A binder at this site on a Serratia toxin has to cover a mixed surface, where oily and aromatic side chains lie beside charged ones. Burying the former is usually favorable, while stripping water from the latter costs energy unless they find new partners. The binder here is a nanobody. No binding measurements enter this account; all structures and effects are predicted.

Target sequence: MKQTEMPAFRLTPQAQQDLLAIRHFTIEHWGQAQSRRYLEQLREVMQHLADMPEAGKAHFHDLGEEIRSFPYASHRIYYRSRPAGITVLAILHQAMVPHRHLEQQL

Starting nanobody: EVQLLESGGGEVQPGGSLRLSCAASGFTFSSYSMHWYRQAPGKQREWVSTILTSGLPLYAESVKGRFTISRDNAKNTLYLQMSSLRAEDTAVYYCARSPRGSRVLDVWGQGTLVTVKP

Predicted complex (target, then binder):
């Protein structure tokens, strides 16, 4: 079976920091095993979005660029489509103010 | 021959429930992500729900909390349990498959009509 050209997700530096914060929080509150499972699920979701970018809700921004978001569990994944996948801009807890974090990325 | 056959559509009152089924044949069902899409009259086809090969279910925000996707790999069948139905859920519902890691939905069913009447 040949798998040579798969859609991919990329993480911005902010999204990488968001994942590290999520890992720290989930290890502290749920333990290492549950944290690993949750991070694996988030990775599966990000790959799904890379495969099917239209799954998320589209937004209009002051900057004119289309950003999409997709909720999973207690978090919302913010991303932009690419020709061969997506770029994950942020992974925010659902209570956070998304424009502030996204502006730092743009 | 790879086939997907939907069933279970019909008319229902607002707040009602329906269960859609999608019978799969001609391929290794457990190796594919399975999806539900819908198309209302005059609108573009929209994604509703996906169940990954791992069994992880994903939902469009408009249906989360009301719809439940599941699969029975032993019966090669995909399900969509729909509850708290609303007028905007009226559509032809389609099941589709995708290979892991692919944007391509390469096989679609013929669709089953769900009508939510006032």
């Amino acid at each position: 079976m040949k798998q040579t050209e798969m859609p991919a997700f990329r993480l911005t530096p902010q999204a990488q920091q968001d994942l590290l914060a999520i890992r720290h929080f989930t290890i502290e509150h749920w333990g290492q095993a549950q944290s690993r499972r949750y991070l694996e699920q988030l990775r599966e979701v990000m790959q799904h979005l890379a495969d099917m970018p239209e799954a998320g809700k589209a937004h209009f921004h002051d900057l004119g660029e289309e950003i999409r978001s997709f909720p999973y569990a207690s978090h919302r994944i913010y991303y932009r489509s690419r020709p061969a996948g997506i770029t994950v801009l942020a992974i925010l807890h659902q209570a956070m103010v998304p424009h502030r974090h996204l502006e730092q990325q743009l | 021959e790879v086939q997907l056959l939907e069933s279970g559509g019909g008319e229902v009152q607002p707040g009602g429930s329906l269960r859609l089924s999608c019978a799969a044949s001609g391929f290794t069902f457990s190796s594919y992500s399975m999806h539900w899409y819908r198309q209302a009259p005059g609108k573009q086809r929209e994604w509703v729900s996906t169940i990954l090969t791992s069994g992880l279910p994903l939902y469009a925000e408009s249906v989360k909390g009301r719809f439940t996707i599941s699969r029975d790999n032993a019966k090669n069948t995909l399900y969509l349990q729909m509850s708290s139905l609303r007028a905007e859920d009226t559509a032809v519902y389609y099941c589709a498959r995708s290979p892991r890691g692919s944007r391509v939905l390469d096989v679609w069913g013929q669709g089953t009509l769900v009508t939510v009447k006032p």

Numbering runs sequentially along each chain, not by an antibody scheme. Each variant makes one replacement in the working design, the best binder so far.

## Gly101→Ser

Q: True or false: Gly101→Ser, in CDR3, would cost the binder some binding.

A: False; predicted binding is retained, and the starting sequence remains the working design. Glycine grazes target Met6, Pro7 and Asp51, and serine only brushes Met6 and Asp51. Binder Arg103 loses its hydrogen bonds to the target backbone at no evident cost.

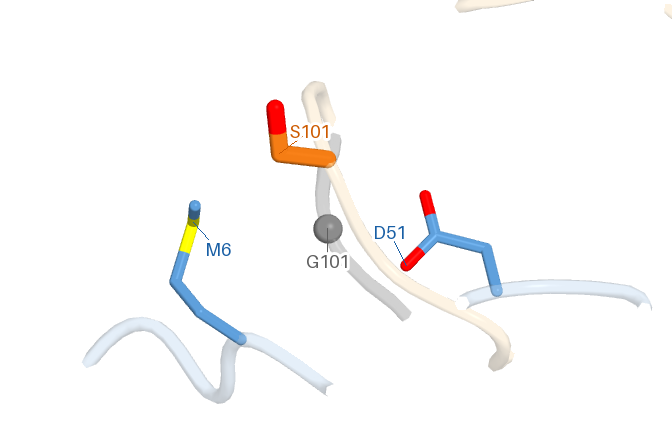
Gly101→Ser near target Met6 and Asp51, with the old residue gray, the new one orange and target residues blue. Only one of the repeated predictions is pictured each time, with dashes for its possible hydrogen bonds; the text counts only contacts that most of the models share.

## Arg103→Pro

Q: If Arg103→Pro were adopted in CDR3, would it be worth keeping?

A: No, predicted binding declines sharply, so arginine stays. It lies against target Pro7, Asp51 and Pro53 and hydrogen-bonds to the backbone of Ala50, Arg82 and Gly85. With proline, no reliable binding arrangement emerges. Losing arginine's reach and polar tip may be responsible, and proline may also distort the loop.

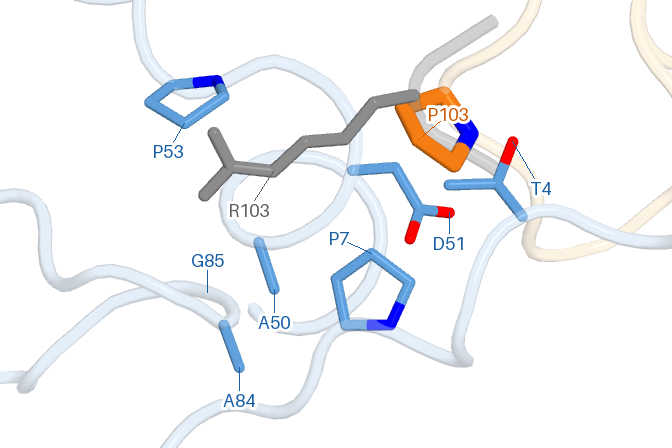
Arg103→Pro, with target residues including Pro7, Asp51, Pro53 and Gly85.

## Ser33→Lys

Q: Should I expect Ser33→Lys, in CDR1, to leave binding intact or change it?

A: Expect a change for the better; Lys33 joins the working design. Serine has no lasting target contact, whereas lysine hydrogen-bonds to target His48 and forms a salt bridge with Asp51. These gains apparently outweigh the losses elsewhere: binder Tyr37 and Trp47 leave target Met52, and binder Arg103 gives up its bond to target Ala50.

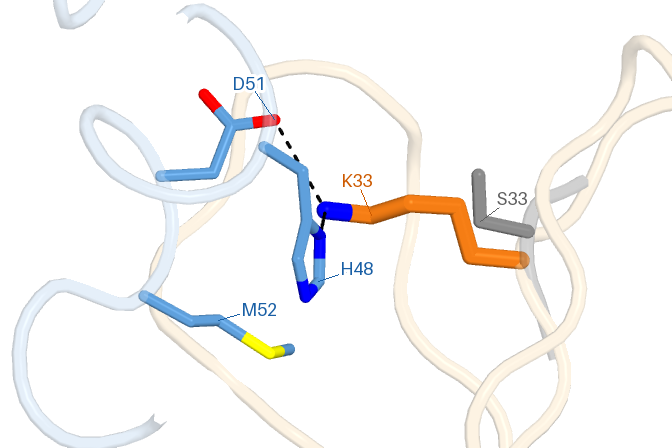
Ser33→Lys beside target His48, Asp51 and Met52.

## Leu105→Val

Q: How does Leu105→Val, in CDR3, affect affinity?

A: Predicted affinity decreases, and leucine stays. It rests on target Met52, which the shorter valine seems unable to reach. Binder Trp47 regains Met52, but binder Lys33 and Gly101 lose their hydrogen bonds to target His48 and Asp51, respectively, and binder Arg103 leaves target Pro53.

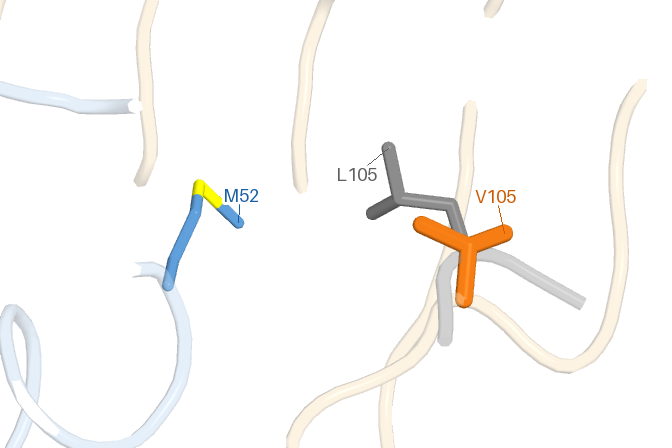
Leu105→Val beside target Met52.

## Leu56→Ile

Q: What is the expected binding outcome of Leu56→Ile, in CDR2?

A: Probably unchanged binding, so leucine stays. Both isomers sit against target Gln41, Glu44 and Tyr72, suggesting that this patch accepts either branching pattern. Binder Arg103 loses contact with target Pro53 without apparent penalty.

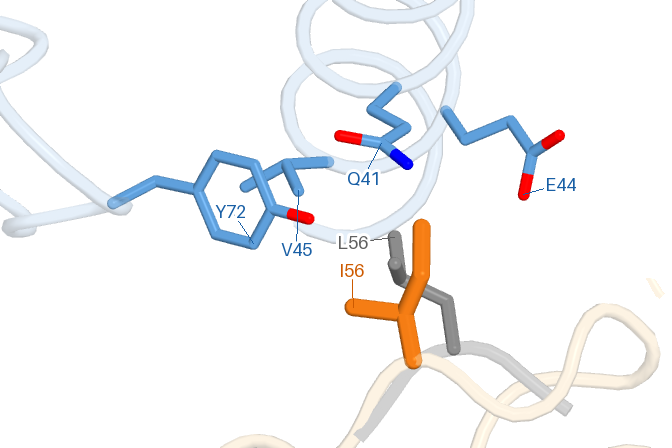
Leu56→Ile among target Gln41, Glu44, Val45 and Tyr72.

## Arg100→Glu

Q: True or false: Arg100→Glu, in CDR3, would weaken binding.

A: False; predicted binding improves, and Glu100 is carried forward with Lys33. Arginine only skims target Asp51, and glutamate puts a like charge near it, which would normally repel. Binder Trp47 recovers its contact with target Met52, but the contacts do not clearly explain the gain.

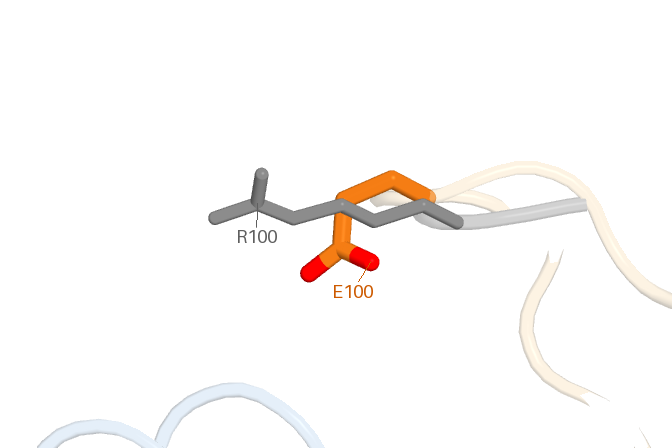
Arg100→Glu, with no target residue close enough to be drawn.

## Leu56→Thr

Q: Would Leu56→Thr, in CDR2, be worth keeping for binding purposes?

A: No, modelled binding declines, and leucine remains. In the working design it touches target Gln41 and Tyr72. Threonine keeps Tyr72, loses Gln41 and hydrogen-bonds to target Glu44, while binder Leu58 picks up target Val45. The new bond probably fails to repay the loss of nonpolar bulk.

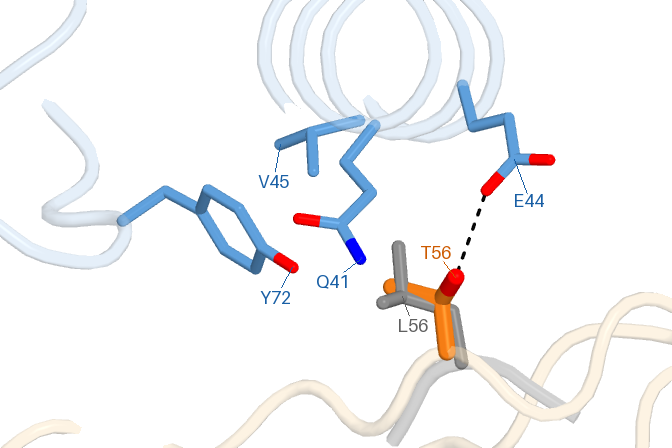
Leu56→Thr among target Gln41, Glu44, Val45 and Tyr72.

## Gly101→Asn

Q: Should I expect Gly101→Asn, in CDR3, to alter binding or leave it intact?

A: Expect it to stay intact; the working design keeps glycine. Asparagine preserves this position's backbone hydrogen bond to target Asp51 and adds contacts with target Met6 and Gln47. The cost of partly burying its polar amide may cancel the benefit.

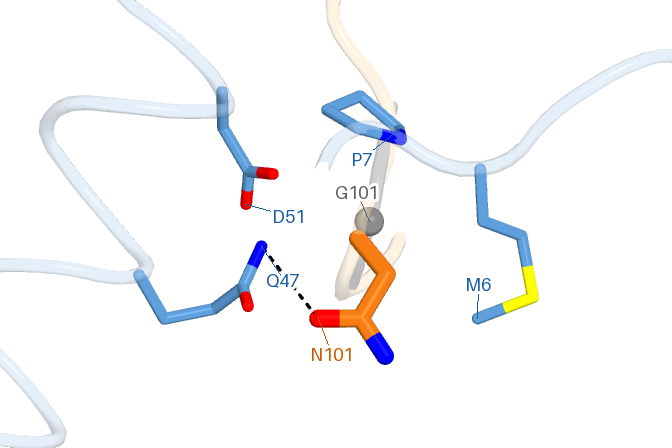
Gly101→Asn near target Met6, Pro7, Gln47 and Asp51.

## Leu52→Lys

Q: What effect does Leu52→Lys, in CDR2, have on affinity?

A: Computed affinity falls, so leucine is retained. Its packing against target Glu44 and His48 gives way to a lysine hydrogen bond with the Glu44 backbone. Binder Trp47 gains contact with target His48, but binder Lys33 loses its bond there. A nonpolar cover seems to suit this spot better than another positive charge.

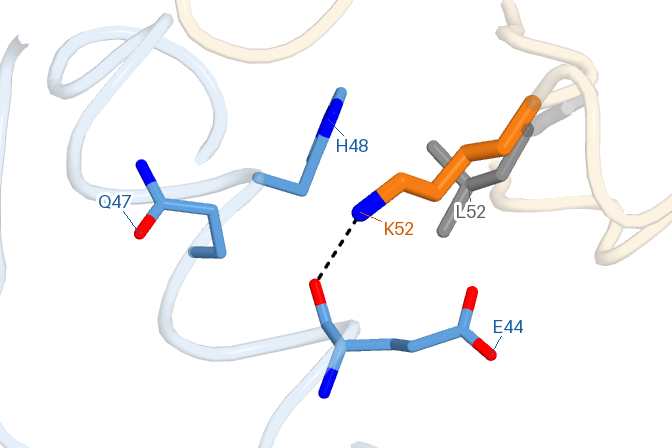
Leu52→Lys beside target Glu44, Gln47 and His48.

## Leu56→Ile with Glu100

Q: What outcome is expected from Leu56→Ile now that the binder carries Glu100?

A: Again, predicted binding is about the same, and leucine stays. Isoleucine keeps the contacts with target Gln41 and Tyr72 and adds Glu44, while binder Leu58 reaches target Val45. Touching more residues does not necessarily make a better interface.

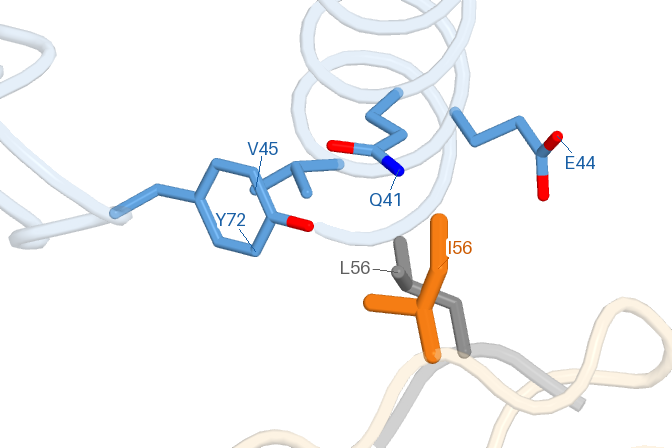
Leu56→Ile with target Gln41, Glu44, Val45 and Tyr72.

## Gly101→Val

Q: True or false: Gly101→Val, in CDR3, would sacrifice some binding.

A: False; modelled binding holds steady, and the working design is unchanged. Valine keeps glycine's backbone bond to target Asp51 and settles against Met6, Pro7 and Gln47. Binder Glu100 also no longer sits near target Asp51. These contacts do not explain why no gain follows.

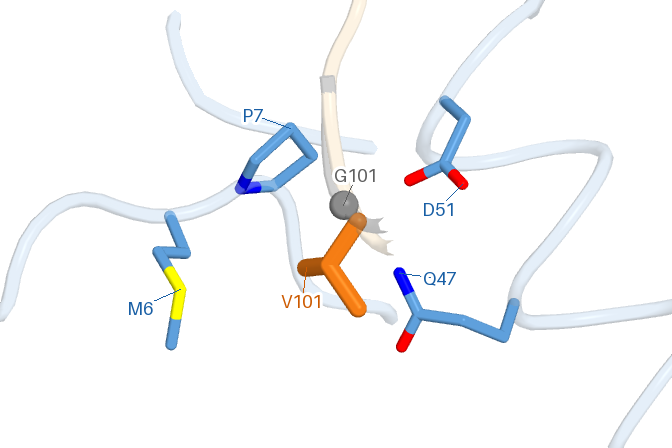
Gly101→Val near target Met6, Pro7, Gln47 and Asp51.

## Lys33→Asn

Q: If Lys33→Asn were adopted in CDR1, would it deserve to stay?

A: No, predicted binding drops steeply. Lysine's hydrogen bond to target His48 and salt bridge to Asp51 are reduced to a glancing touch on Asp51, probably because asparagine is shorter and uncharged. Binder Arg103 also leaves target Pro7, and separating binder Glu100 from target Asp51 does not compensate.

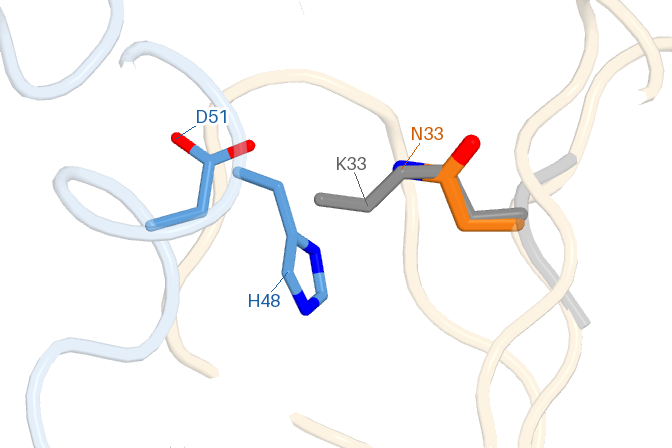
Lys33→Asn beside target His48 and Asp51.

## Gly101→Tyr

Q: Should I expect Gly101→Tyr, in CDR3, to preserve binding or change it?

A: Expect an improvement; Tyr101 joins Lys33 and Glu100 in the working design. Tyrosine retains the backbone bond to target Asp51 and lies against Met6 and Gln47. Binder Glu100 is no longer near target Asp51, and binder Arg103 leaves target Pro7. Asparagine and valine reach the same partners without benefit, so the broad aromatic ring may cover them more effectively.

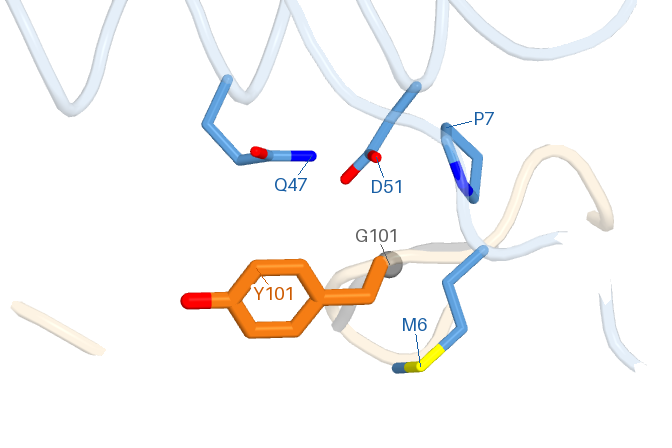
Gly101→Tyr near target Met6, Pro7, Gln47 and Asp51.

## Lys33→Asp

Q: How does affinity respond to Lys33→Asp, in CDR1?

A: Predicted affinity decreases greatly, and lysine stays. Where lysine engages target His48 and Asp51, the aspartate variant cannot be placed on the target with confidence. A short, negative side chain would presumably forfeit both interactions and could repel Asp51.

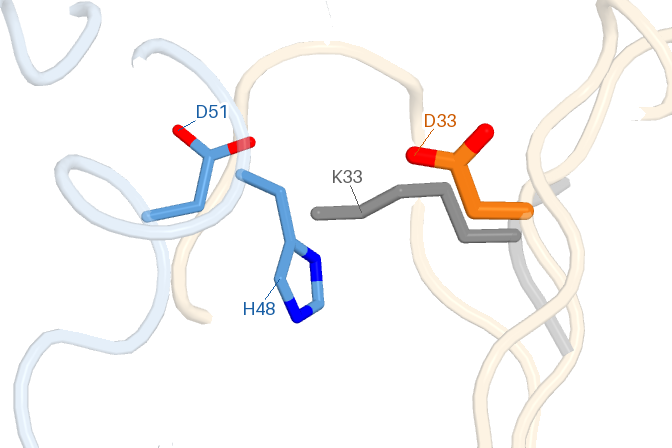
Lys33→Asp with target His48 and Asp51.

## Lys33→Ser

Q: What is the expected outcome of Lys33→Ser, which restores the starting CDR1 residue?

A: Probably much weaker binding, so lysine is kept. Serine holds neither target His48 nor Asp51. Binder Arg103 recovers its contact with target Pro7 and its bond to the Ala50 backbone, but these appear to be poor substitutes for lysine's reach and charge.

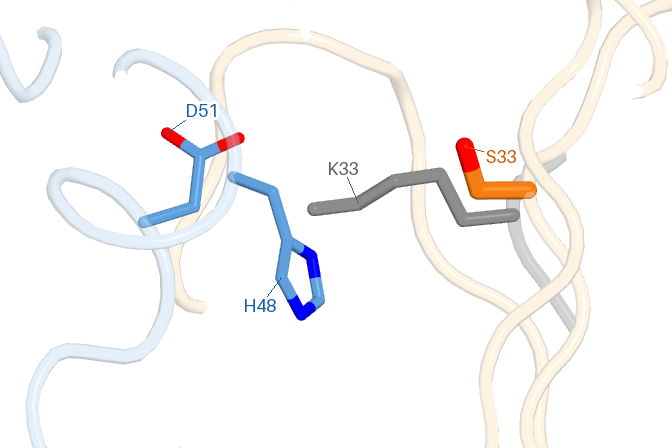
Lys33→Ser with target His48 and Asp51.

## Arg103→Leu

Q: True or false: Arg103→Leu, in CDR3, would cost the binder some binding.

A: True; the predicted loss is large, and arginine remains. It rests against target Asp51 and Pro53 and bonds to the backbone of Arg82 and Gly85, whereas leucine yields no dependable model of the complex. Together with the proline result, this suggests a need for arginine's length and charged tip. The hydrogen bonds alone may not explain it, since Gly101→Ser loses them without penalty.

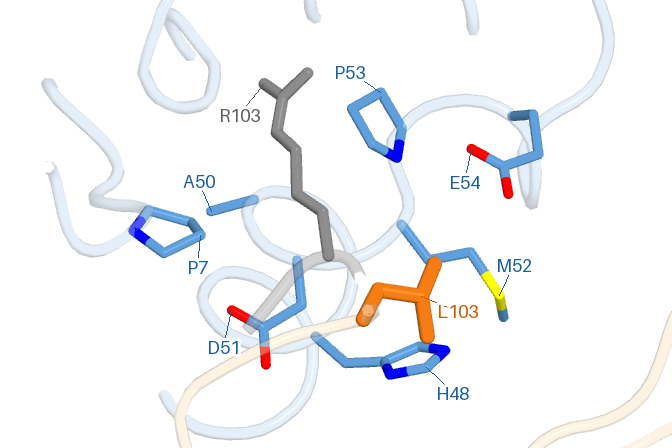
Arg103→Leu laid onto the earlier design's pose, with target residues including Pro7, Asp51 and Pro53.

## The resulting design

The best design combines Ser33→Lys, Arg100→Glu and Gly101→Tyr. It is predicted to bind far better than the start, and its interface is modelled with confidence.

Final sequence: EVQLLESGGGEVQPGGSLRLSCAASGFTFSSYKMHWYRQAPGKQREWVSTILTSGLPLYAESVKGRFTISRDNAKNTLYLQMSSLRAEDTAVYYCARSPEYSRVLDVWGQGTLVTVKP

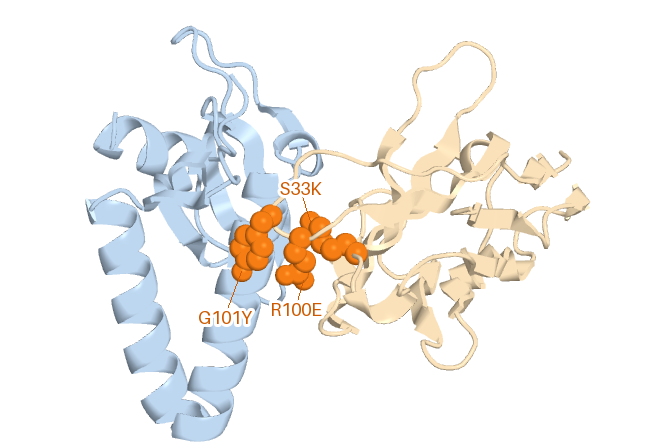
The final complex, with the target pale blue, the binder pale orange and side chains that differ from the start as orange spheres.

## What this target wants

The predictions most strongly favor two long, positive binder side chains: Lys33, meeting target His48 and Asp51, and Arg103, reaching across target Pro53 to the backbone of Arg82 and Gly85. They also favor tyrosine at binder position 101, over target Met6 and Gln47, and glutamate at binder position 100, for reasons that remain unclear.

Nonpolar packing supports these contacts: binder Leu52 against target Glu44 and His48, leucine or isoleucine at binder position 56 against target Tyr72, and leucine in preference to valine at binder position 105. Binder Trp47, Thr50, Ser54, Leu58 and Glu61 complete the modelled interface, though no variant tests them.

The predictions argue against short neutral or acidic residues at binder position 33, proline or leucine at 103, lysine at 52 and threonine at 56, even where the replacement offers a new hydrogen bond.